# Side-chain swaps in a minibinder against a Microvirga phasin domain protein

The target was a phasin domain-containing protein from Microvirga.

Target sequence: MSSQTAEVRRTVPRTIALEMRLLPVEWRAVLFGLGSFILDLQHAAKELEEADAIAPPTLATTLTAFQMTIRTTLSLRSAIEAALERSQSTQRYNRVRTSTPRRVSVRHASVSVLPSILDDAAQKLWDTGHAAQADAMRSIAREVSSALP

Starting binder: SREERIEEVADFLEGFEEELREAARDESLPPRQRVTIMNEELIPEGLEELEEFGRLIGPEDLEEAEERFYFLYFRVLKSNADLADVIVEFLRE

The predicted pose of the binder on its target:
Amino acid sequence: MSSQTAEVRRTVPRTIALEMRLLPVEWRAVLFGLGSFILDLQHAAKELEEADAIAPPTLATTLTAFQMTIRTTLSLRSAIEAALERSQSTQRYNRVRTSTPRRVSVRHASVSVLPSILDDAAQKLWDTGHAAQADAMRSIAREVSSALP
Amino acid sequence: SREERIEEVADFLEGFEEELREAARDESLPPRQRVTIMNEELIPEGLEELEEFGRLIGPEDLEEAEERFYFLYFRVLKSNADLADVIVEFLRE
Repeated sequence: MSSQTAEVRRTVPRTIALEMRLLPVEWRAVLFGLGSFILDLQHAAKELEEADAIAPPTLATTLTAFQMTIRTTLSLRSAIEAALERSQSTQRYNRVRTSTPRRVSVRHASVSVLPSILDDAAQKLWDTGHAAQADAMRSIAREVSSALP
Repeated sequence: SREERIEEVADFLEGFEEELREAARDESLPPRQRVTIMNEELIPEGLEELEEFGRLIGPEDLEEAEERFYFLYFRVLKSNADLADVIVEFLRE
């Protein structure tokens, strides 16, 4: 029998590289989307925590998932911020920073979910009446998705 | 080697994510029961299995793997509107 039910050969999927160029305003939109997602998760986790203190432990696993997702998303945001800072430090002239695309190169386990995070932020922007910003955010999400391996 | 252990954990996580997605799509069960099964059976069983890997990878690598493990569950919950609605319903009780 040649079956190996638990072993599947593949590349190391632990970290995934994201390399792309976006305008500084577009990178700020990415960071805004991550921040919006984190705030939503923190709010939901607080509500779950309060419910878990009253209700049976069925919600404890869900609360843990939200808390771990907050930690992972904060880590991703920090990695992008650090990469933007590195890109900015290689620029000599202030005036080119607002109109020149910034190259970001980030390796992180969670970059693959960034398009989904941006889509969530875009939906919230749409729901609160910010249609142009929502459209721009979805466009960025598509570009990120195309840049992922 | 470390790379081999990382591959084994990644393989486990990939297979477990699919197992969760299959449970999430099980239309033979009400969404509330699907969430209960995941929270009370699938996640605990998966965590036990992940902790067995932990004996091979050490405590710091295990902690990171557990973060990934719970993040996978969050992704499954988020990607299925019926299950997300169940979580909201729990909050209103």

Every structure and binding effect described here was predicted by computation rather than measured.

1. A10M+Y70Q was predicted to give a far looser binder than the starting design, which remained the parent. Binder Tyr70, on helix 3, had rested against target Thr64, Ala65 and Met68, while Ala10, on binder helix 1, had no steady contact. The variant could not be placed reliably on the target. A polar glutamine may have covered that patch poorly compared with an aromatic ring, but neither swap was tested alone.

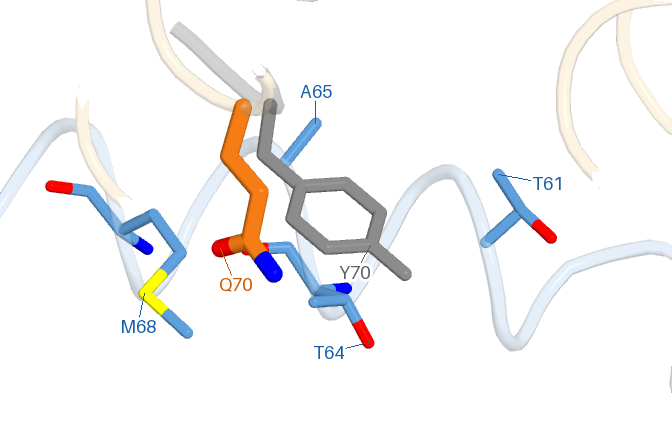
Y70Q laid onto the parent's pose, with the old side chain gray, the new one orange, and target Thr61, Thr64, Ala65 and Met68 blue. In every panel, a dashed line is a polar contact in that particular model; the text follows the consensus of the predictions, so the two can differ.

2. For E64R+K78D the computed call was better, and this design became the parent. On binder helix 3, Glu64 had lacked a steady partner, whereas Arg64 hydrogen-bonded to the backbone of target Val12. Binder Ile6 and Glu7 also gained contact with that loop, at target Thr11 and Arg10 respectively, though binder Asn39 stopped packing against target Thr61. K78D replaced a salt bridge to target Asp120 with a close pair of like charges. The loop contacts may have outweighed that repulsion.

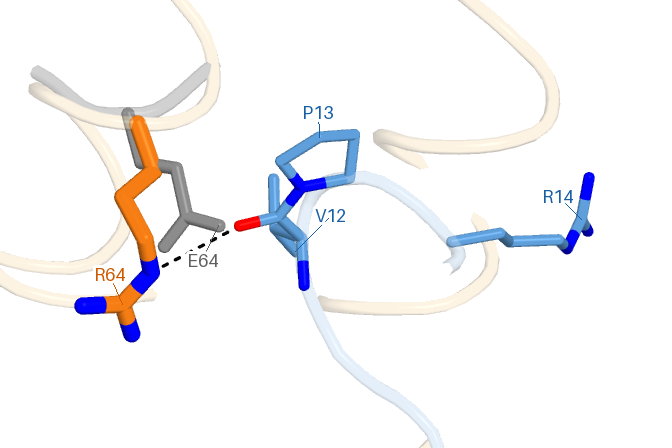
E64R beside target Val12, Pro13 and Arg14.

3. The R2Y+L91V variant was compared with the parent, and its predicted binding was judged far better, so both swaps were carried forward. Position 2, on binder helix 1, made no steady contact before or after. On binder helix 4, Val91 lay against target Glu47 and Leu48, just as leucine had. The only gain was between binder Tyr70 and target Thr61, so the contacts did not explain the size of the improvement.

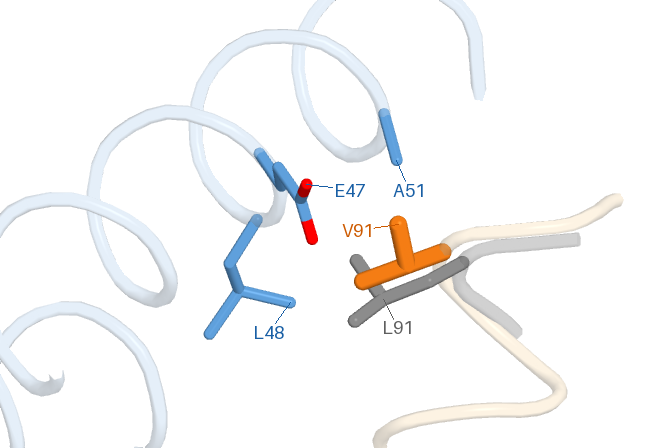
L91V beside target Glu47, Leu48 and Ala51.

4. What N39V+R68F did was boost modelled binding, making this the new parent. Asn39, on binder helix 2, had hydrogen-bonded to target Thr58, Thr61 and Thr62; valine instead nestled against target Pro57, Thr58 and Thr61. On binder helix 3, Phe68 gave up arginine's hydrogen bonds to target Ser110 and the Ala109 backbone, and lay against target Pro13 and Ala109. Both swaps traded polar bonds for nonpolar packing, which may have lowered the cost of shedding water. Elsewhere, binder Leu13, Asp61 and Glu67 gained contacts, while Tyr70, Phe74 and Arg75 lost some.

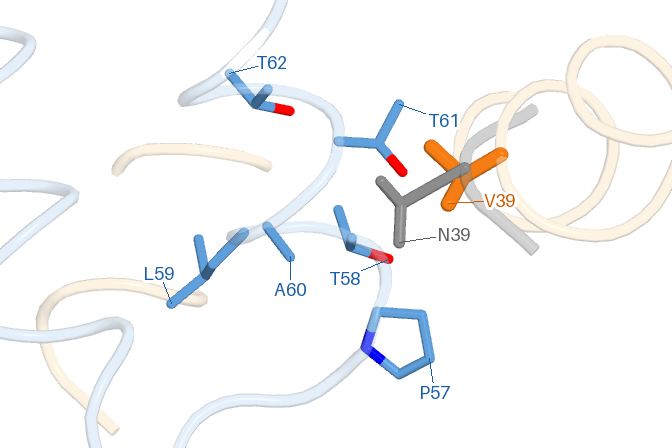
N39V beside the target stretch from Pro57 to Thr62.

5. E3S+L13F was evaluated for its effect on binding, and the prediction was strongly unfavorable, so the parent stood. On binder helix 1, Glu3 had leaned on target Arg10, a contact the shorter serine lost. Binder Phe13 met target Pro13 as leucine had. Binder Arg75 regained target Val113, while binder Glu67 left target Thr72. Either a looser hold on the target loop or the bulk of the new ring could have been responsible.

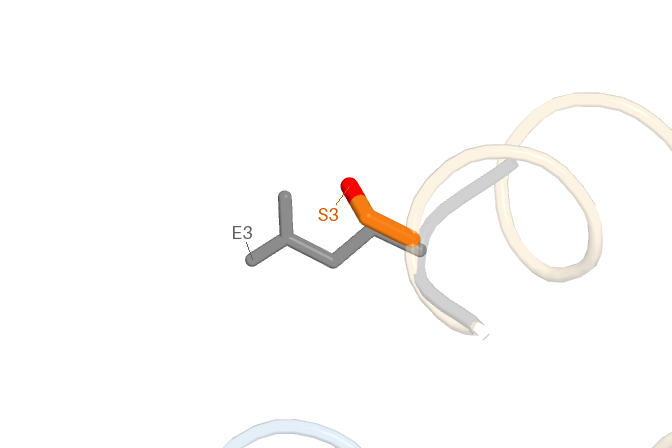
E3S with the parent laid onto the new pose, and no target residue near enough to be drawn.

6. The computed verdict on D11P+F74Y was strongly destabilizing for binding, and the swaps were dropped. Binder Asp11 had formed a salt bridge with target Arg14, and binder Phe74, on helix 3, had sat among target Phe37, Leu41, Phe66 and Thr69. No dependable model of the complex emerged. Proline removed the charge and may have distorted helix 1, while tyrosine's hydroxyl would probably have been costly to bury in so nonpolar a pocket.

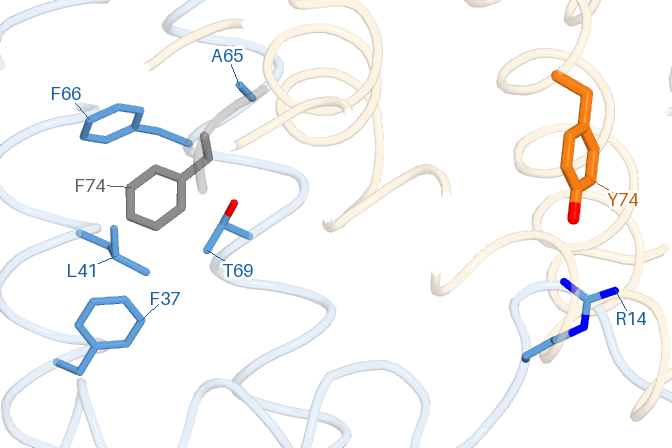
F74Y laid onto the parent's pose, with target Phe37, Leu41, Phe66 and Thr69.

7. A10L+I87R was expected to make the binder far looser than the parent and was not kept. Binder Ala10 by now lay against target Arg14, and Ile87, on binder helix 4, against target Thr62. The variant's position on the target was uncertain. Leucine may have crowded a space suited to a methyl group, or arginine may have brought an unpaired charge into a closely packed site.

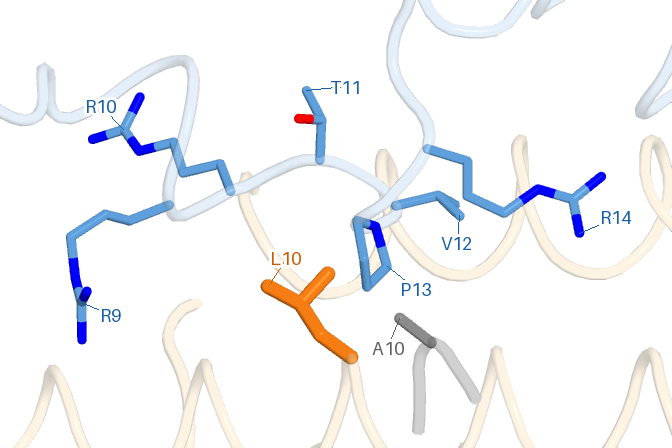
A10L beside the target stretch from Arg9 to Arg14.

8. For E3W+I6F the predicted call was worse, though the loss was not large, and the parent was retained. On binder helix 1, Trp3 still met target Arg10, and binder Phe6 covered target Arg10, Thr11 and Val12 as isoleucine had. The larger rings thus found no new partners. The contacts did not account for the decline, although removing a negative charge beside target Arg10 may have contributed.

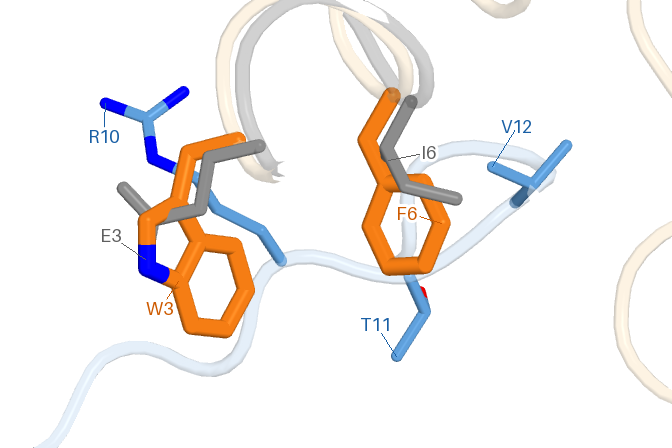
E3W+I6F beside target Arg10, Thr11 and Val12.

9. Set against the parent, the E7R+D11N variant was judged far worse in modelled binding and was discarded. Binder Glu7 had formed salt bridges with target Arg10 and Arg14, and binder Asp11 with Arg14. Neither replacement held a steady contact, and binder Glu3, Ile6 and Glu67 also lost packing, although Arg75 gained some. Reversing one charge and removing the other probably cost helix 1 much of its attraction to the basic target loop.

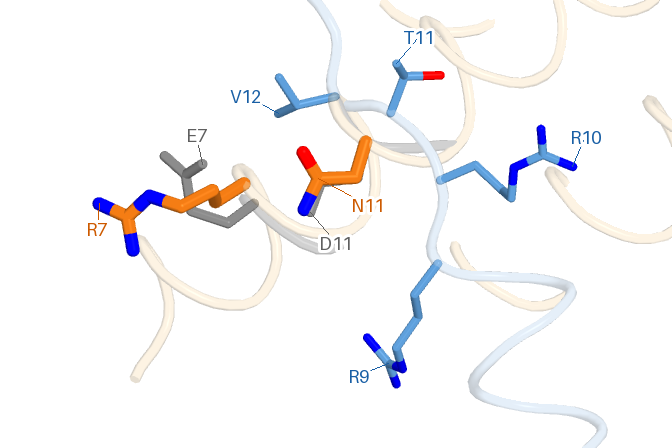
E7R+D11N with the parent laid onto the new pose, beside target Arg9, Arg10, Thr11 and Val12.

10. What F71K+R75E did was sharply reduce predicted binding, leaving the parent in place. Phe71, on binder helix 3, had spanned target Thr69, Thr72, Ser110 and Val113, whereas lysine only grazed Val113. Binder Arg75 had just brushed target Ser112, and glutamate found no steady partner. The salt bridge from binder Glu7 to target Arg10 was among the other losses. Removing the ring seemed the likelier cause, given its broader contact, but the swaps were not separated.

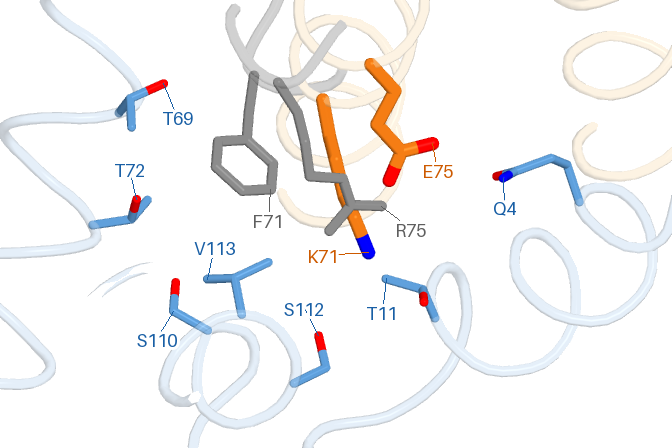
F71K+R75E with target Thr69, Thr72, Ser110, Ser112 and Val113.

11. F68L+I87Y received a strongly unfavorable prediction and was set aside. Binder Phe68 had lain against target Pro13 and Ala109, and binder Ile87 against target Thr62. No trustworthy bound arrangement was found for the variant. Leucine may have been too small to bridge the two target loops, and tyrosine may have been too bulky for the space that isoleucine filled.

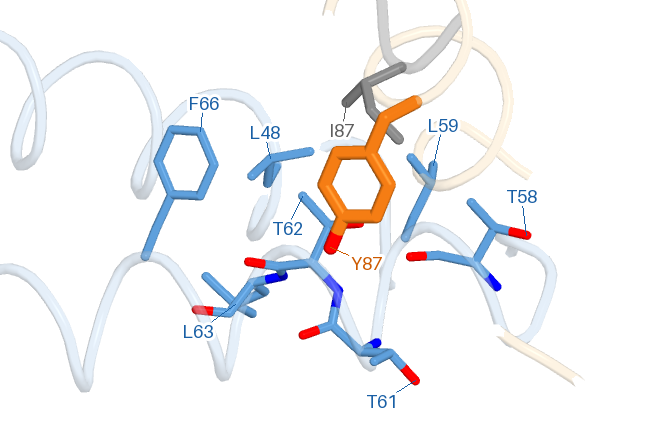
I87Y laid onto the parent's pose, with target Leu48, Leu59, Thr62 and Phe66.

12. For Y70M+F90W the modelled verdict was strongly destabilizing for binding, and the parent stayed. Binder Met70 kept tyrosine's contacts with target Ala65 and Met68 but lost Thr64. On binder helix 4, Phe90 had fitted against target Pro56, Thr58 and Leu59, whereas tryptophan only skimmed Thr58. The binder shifted, and its Glu3, Leu13 and Val39 lost contacts too. Both replacements were hydrophobic, which suggested that shape mattered at one or both sites.

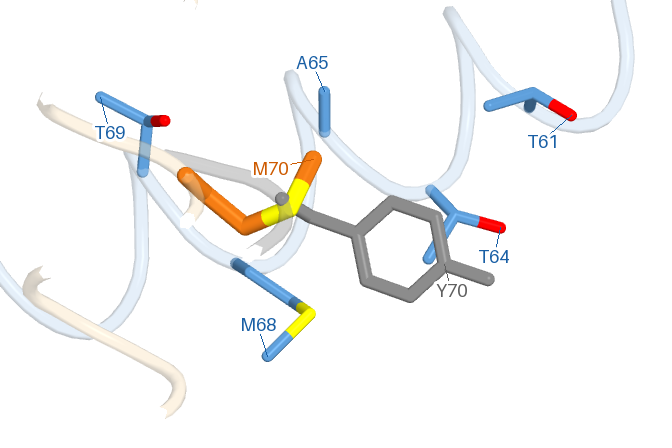
Y70M beside target Thr64, Ala65 and Met68.

13. V9Y+L13A was predicted to loosen binding greatly relative to the parent and was not carried forward. Val9 and Leu13, a turn apart on binder helix 1, had offered a nonpolar surface to target Val12 and Pro13 respectively. The variant had no well-defined placement. Enlarging one side chain while shrinking its neighbor may have spoiled that surface, or the binder's own packing.

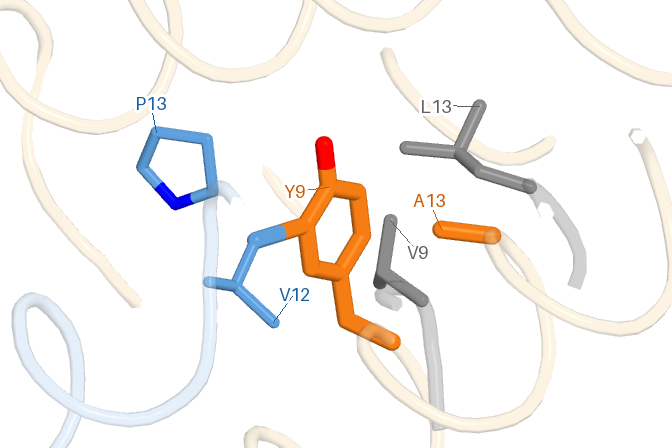
V9Y+L13A beside target Val12 and Pro13.

14. The computed call on F71L+I87V was far worse, and the parent was kept. Binder Leu71 lost target Thr69 and Thr72 and made only glancing contact with Ala109, Ser110 and Val113. Binder Val87 scarcely reached target Thr62, against which isoleucine had rested. Binder Ile6, Glu7 and Leu13 also lost contacts with the target loop. Both swaps preserved nonpolar character but removed volume, so incomplete filling was a plausible cause.

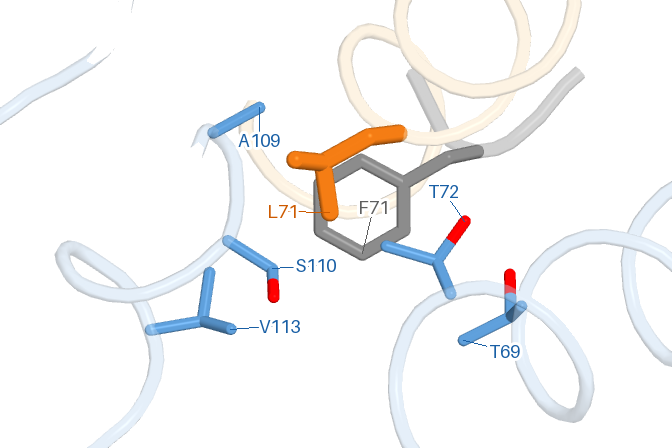
F71L with target Thr69, Thr72, Ala109, Ser110 and Val113.

15. The A10R+Y70L variant was judged far worse than the parent in predicted binding and was dropped. Its placement was too uncertain for new contacts to be read. Arginine at binder position 10 would have put a long, positive side chain where alanine had met target Arg14. Leucine at binder position 70 lacked the flat ring that had covered target Thr64, Ala65 and Met68. Either could have accounted for the loss.

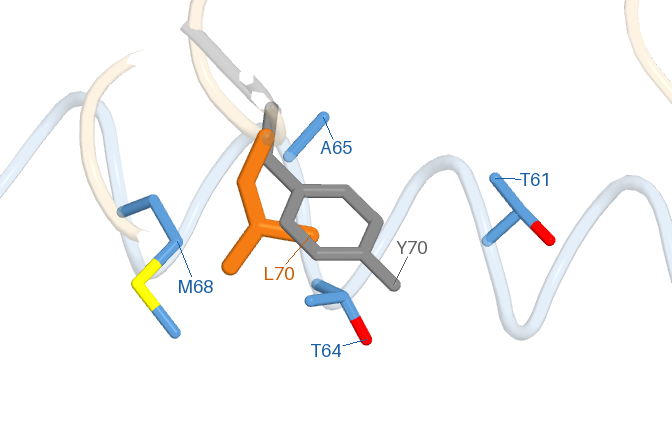
Y70L laid onto the parent's pose, with target Thr61, Thr64, Ala65 and Met68.

16. R64E+Y70R greatly reduced computed binding, and the parent stood. Binder Arg64, by now only lightly touching target Val12 and Pro13, reverted to glutamate, and no reliable complex was obtained. Arginine at binder position 70 would have set a charge against the largely nonpolar patch at target Ala65 and Met68. That seemed the likelier problem, since the starting design had formed a modelled interface with Glu64.

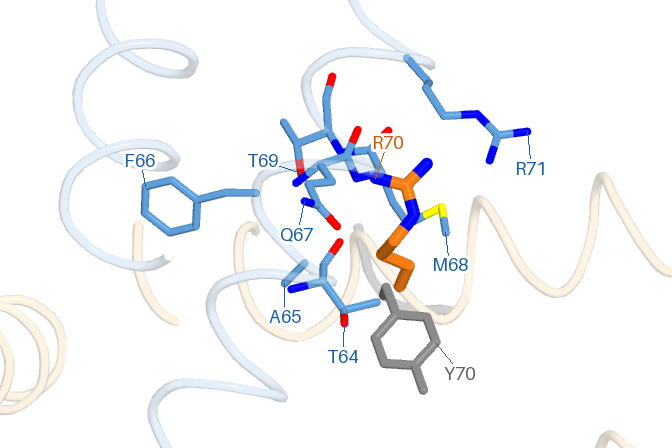
Y70R laid onto the parent's pose, with target Thr64, Ala65, Met68 and Arg71.

17. When I87M+F90Y was evaluated, the prediction was strongly unfavorable, and neither swap was kept. On binder helix 4, Ile87 had met target Thr62, and Phe90 had covered target Pro56, Thr58 and Leu59. The variant could not be docked with confidence. Flexible methionine may have fitted less snugly than branched isoleucine, or tyrosine's hydroxyl may have lacked room or a partner.

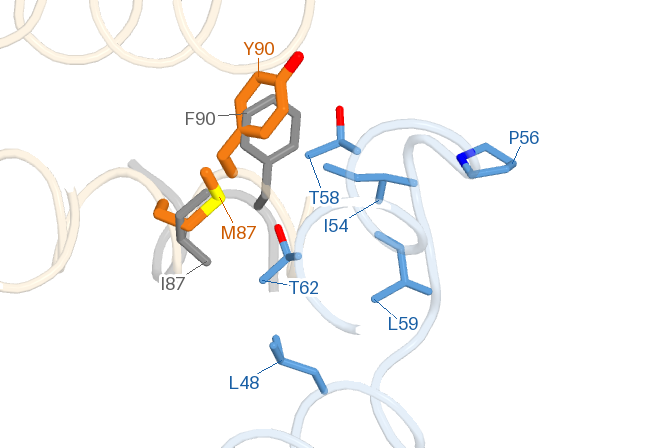
I87M+F90Y with target Pro56, Thr58, Leu59 and Thr62.

The best overall was design 4, which carried R2Y+N39V+E64R+R68F+K78D+L91V. It was predicted to bind far better than the starting design, and its interface was modelled with confidence.

Final binder: SYEERIEEVADFLEGFEEELREAARDESLPPRQRVTIMVEELIPEGLEELEEFGRLIGPEDLERAEEFFYFLYFRVLDSNADLADVIVEFVRE

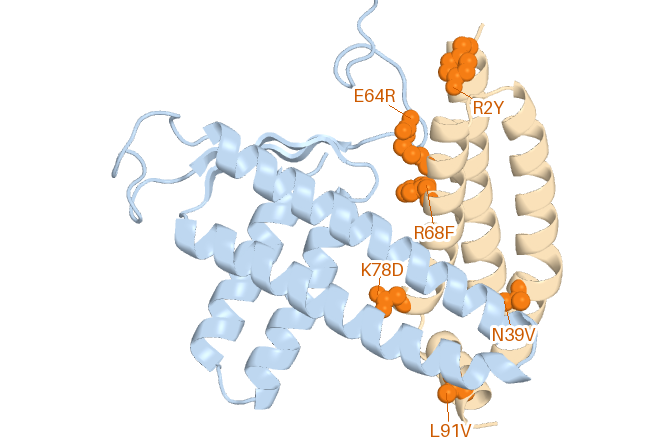
The whole final complex, with the target pale blue, the binder pale orange, and side chains that differ from the start as orange spheres.

The predictions favored an aromatic face on binder helix 3. Phe74 filled the pocket at target Phe37, Leu41 and Phe66, and Phe71 reached from target Thr69 to Val113. Binder Tyr70 covered target Thr64, Ala65 and Met68, and binder Phe68 lay against target Pro13 and Ala109. Alongside them, binder Val39, Ile87 and Phe90 supplied nonpolar packing for the target stretch from Pro56 to Thr62.

They also favored acids facing the target's arginines. Binder Glu7, Asp11 and Glu14 paired with the loop bearing target Arg10 and Arg14, and binder Glu63 and Glu67 with target Arg71. Between the acids of helix 1, the best design kept aliphatic Ile6, Val9 and Leu13 and a small Ala10.

Because the swaps came in pairs, preferences at single positions remained inferences. On that evidence, the predictions favored keeping the acids of binder helix 1, leaving position 10 small, and avoiding new charges or hydroxyls at the nonpolar contacts. Even designs with conservative swaps at binder positions 70, 71, 74, 87 and 90 fared much worse, suggesting that this target called for a close match in shape as well as chemistry.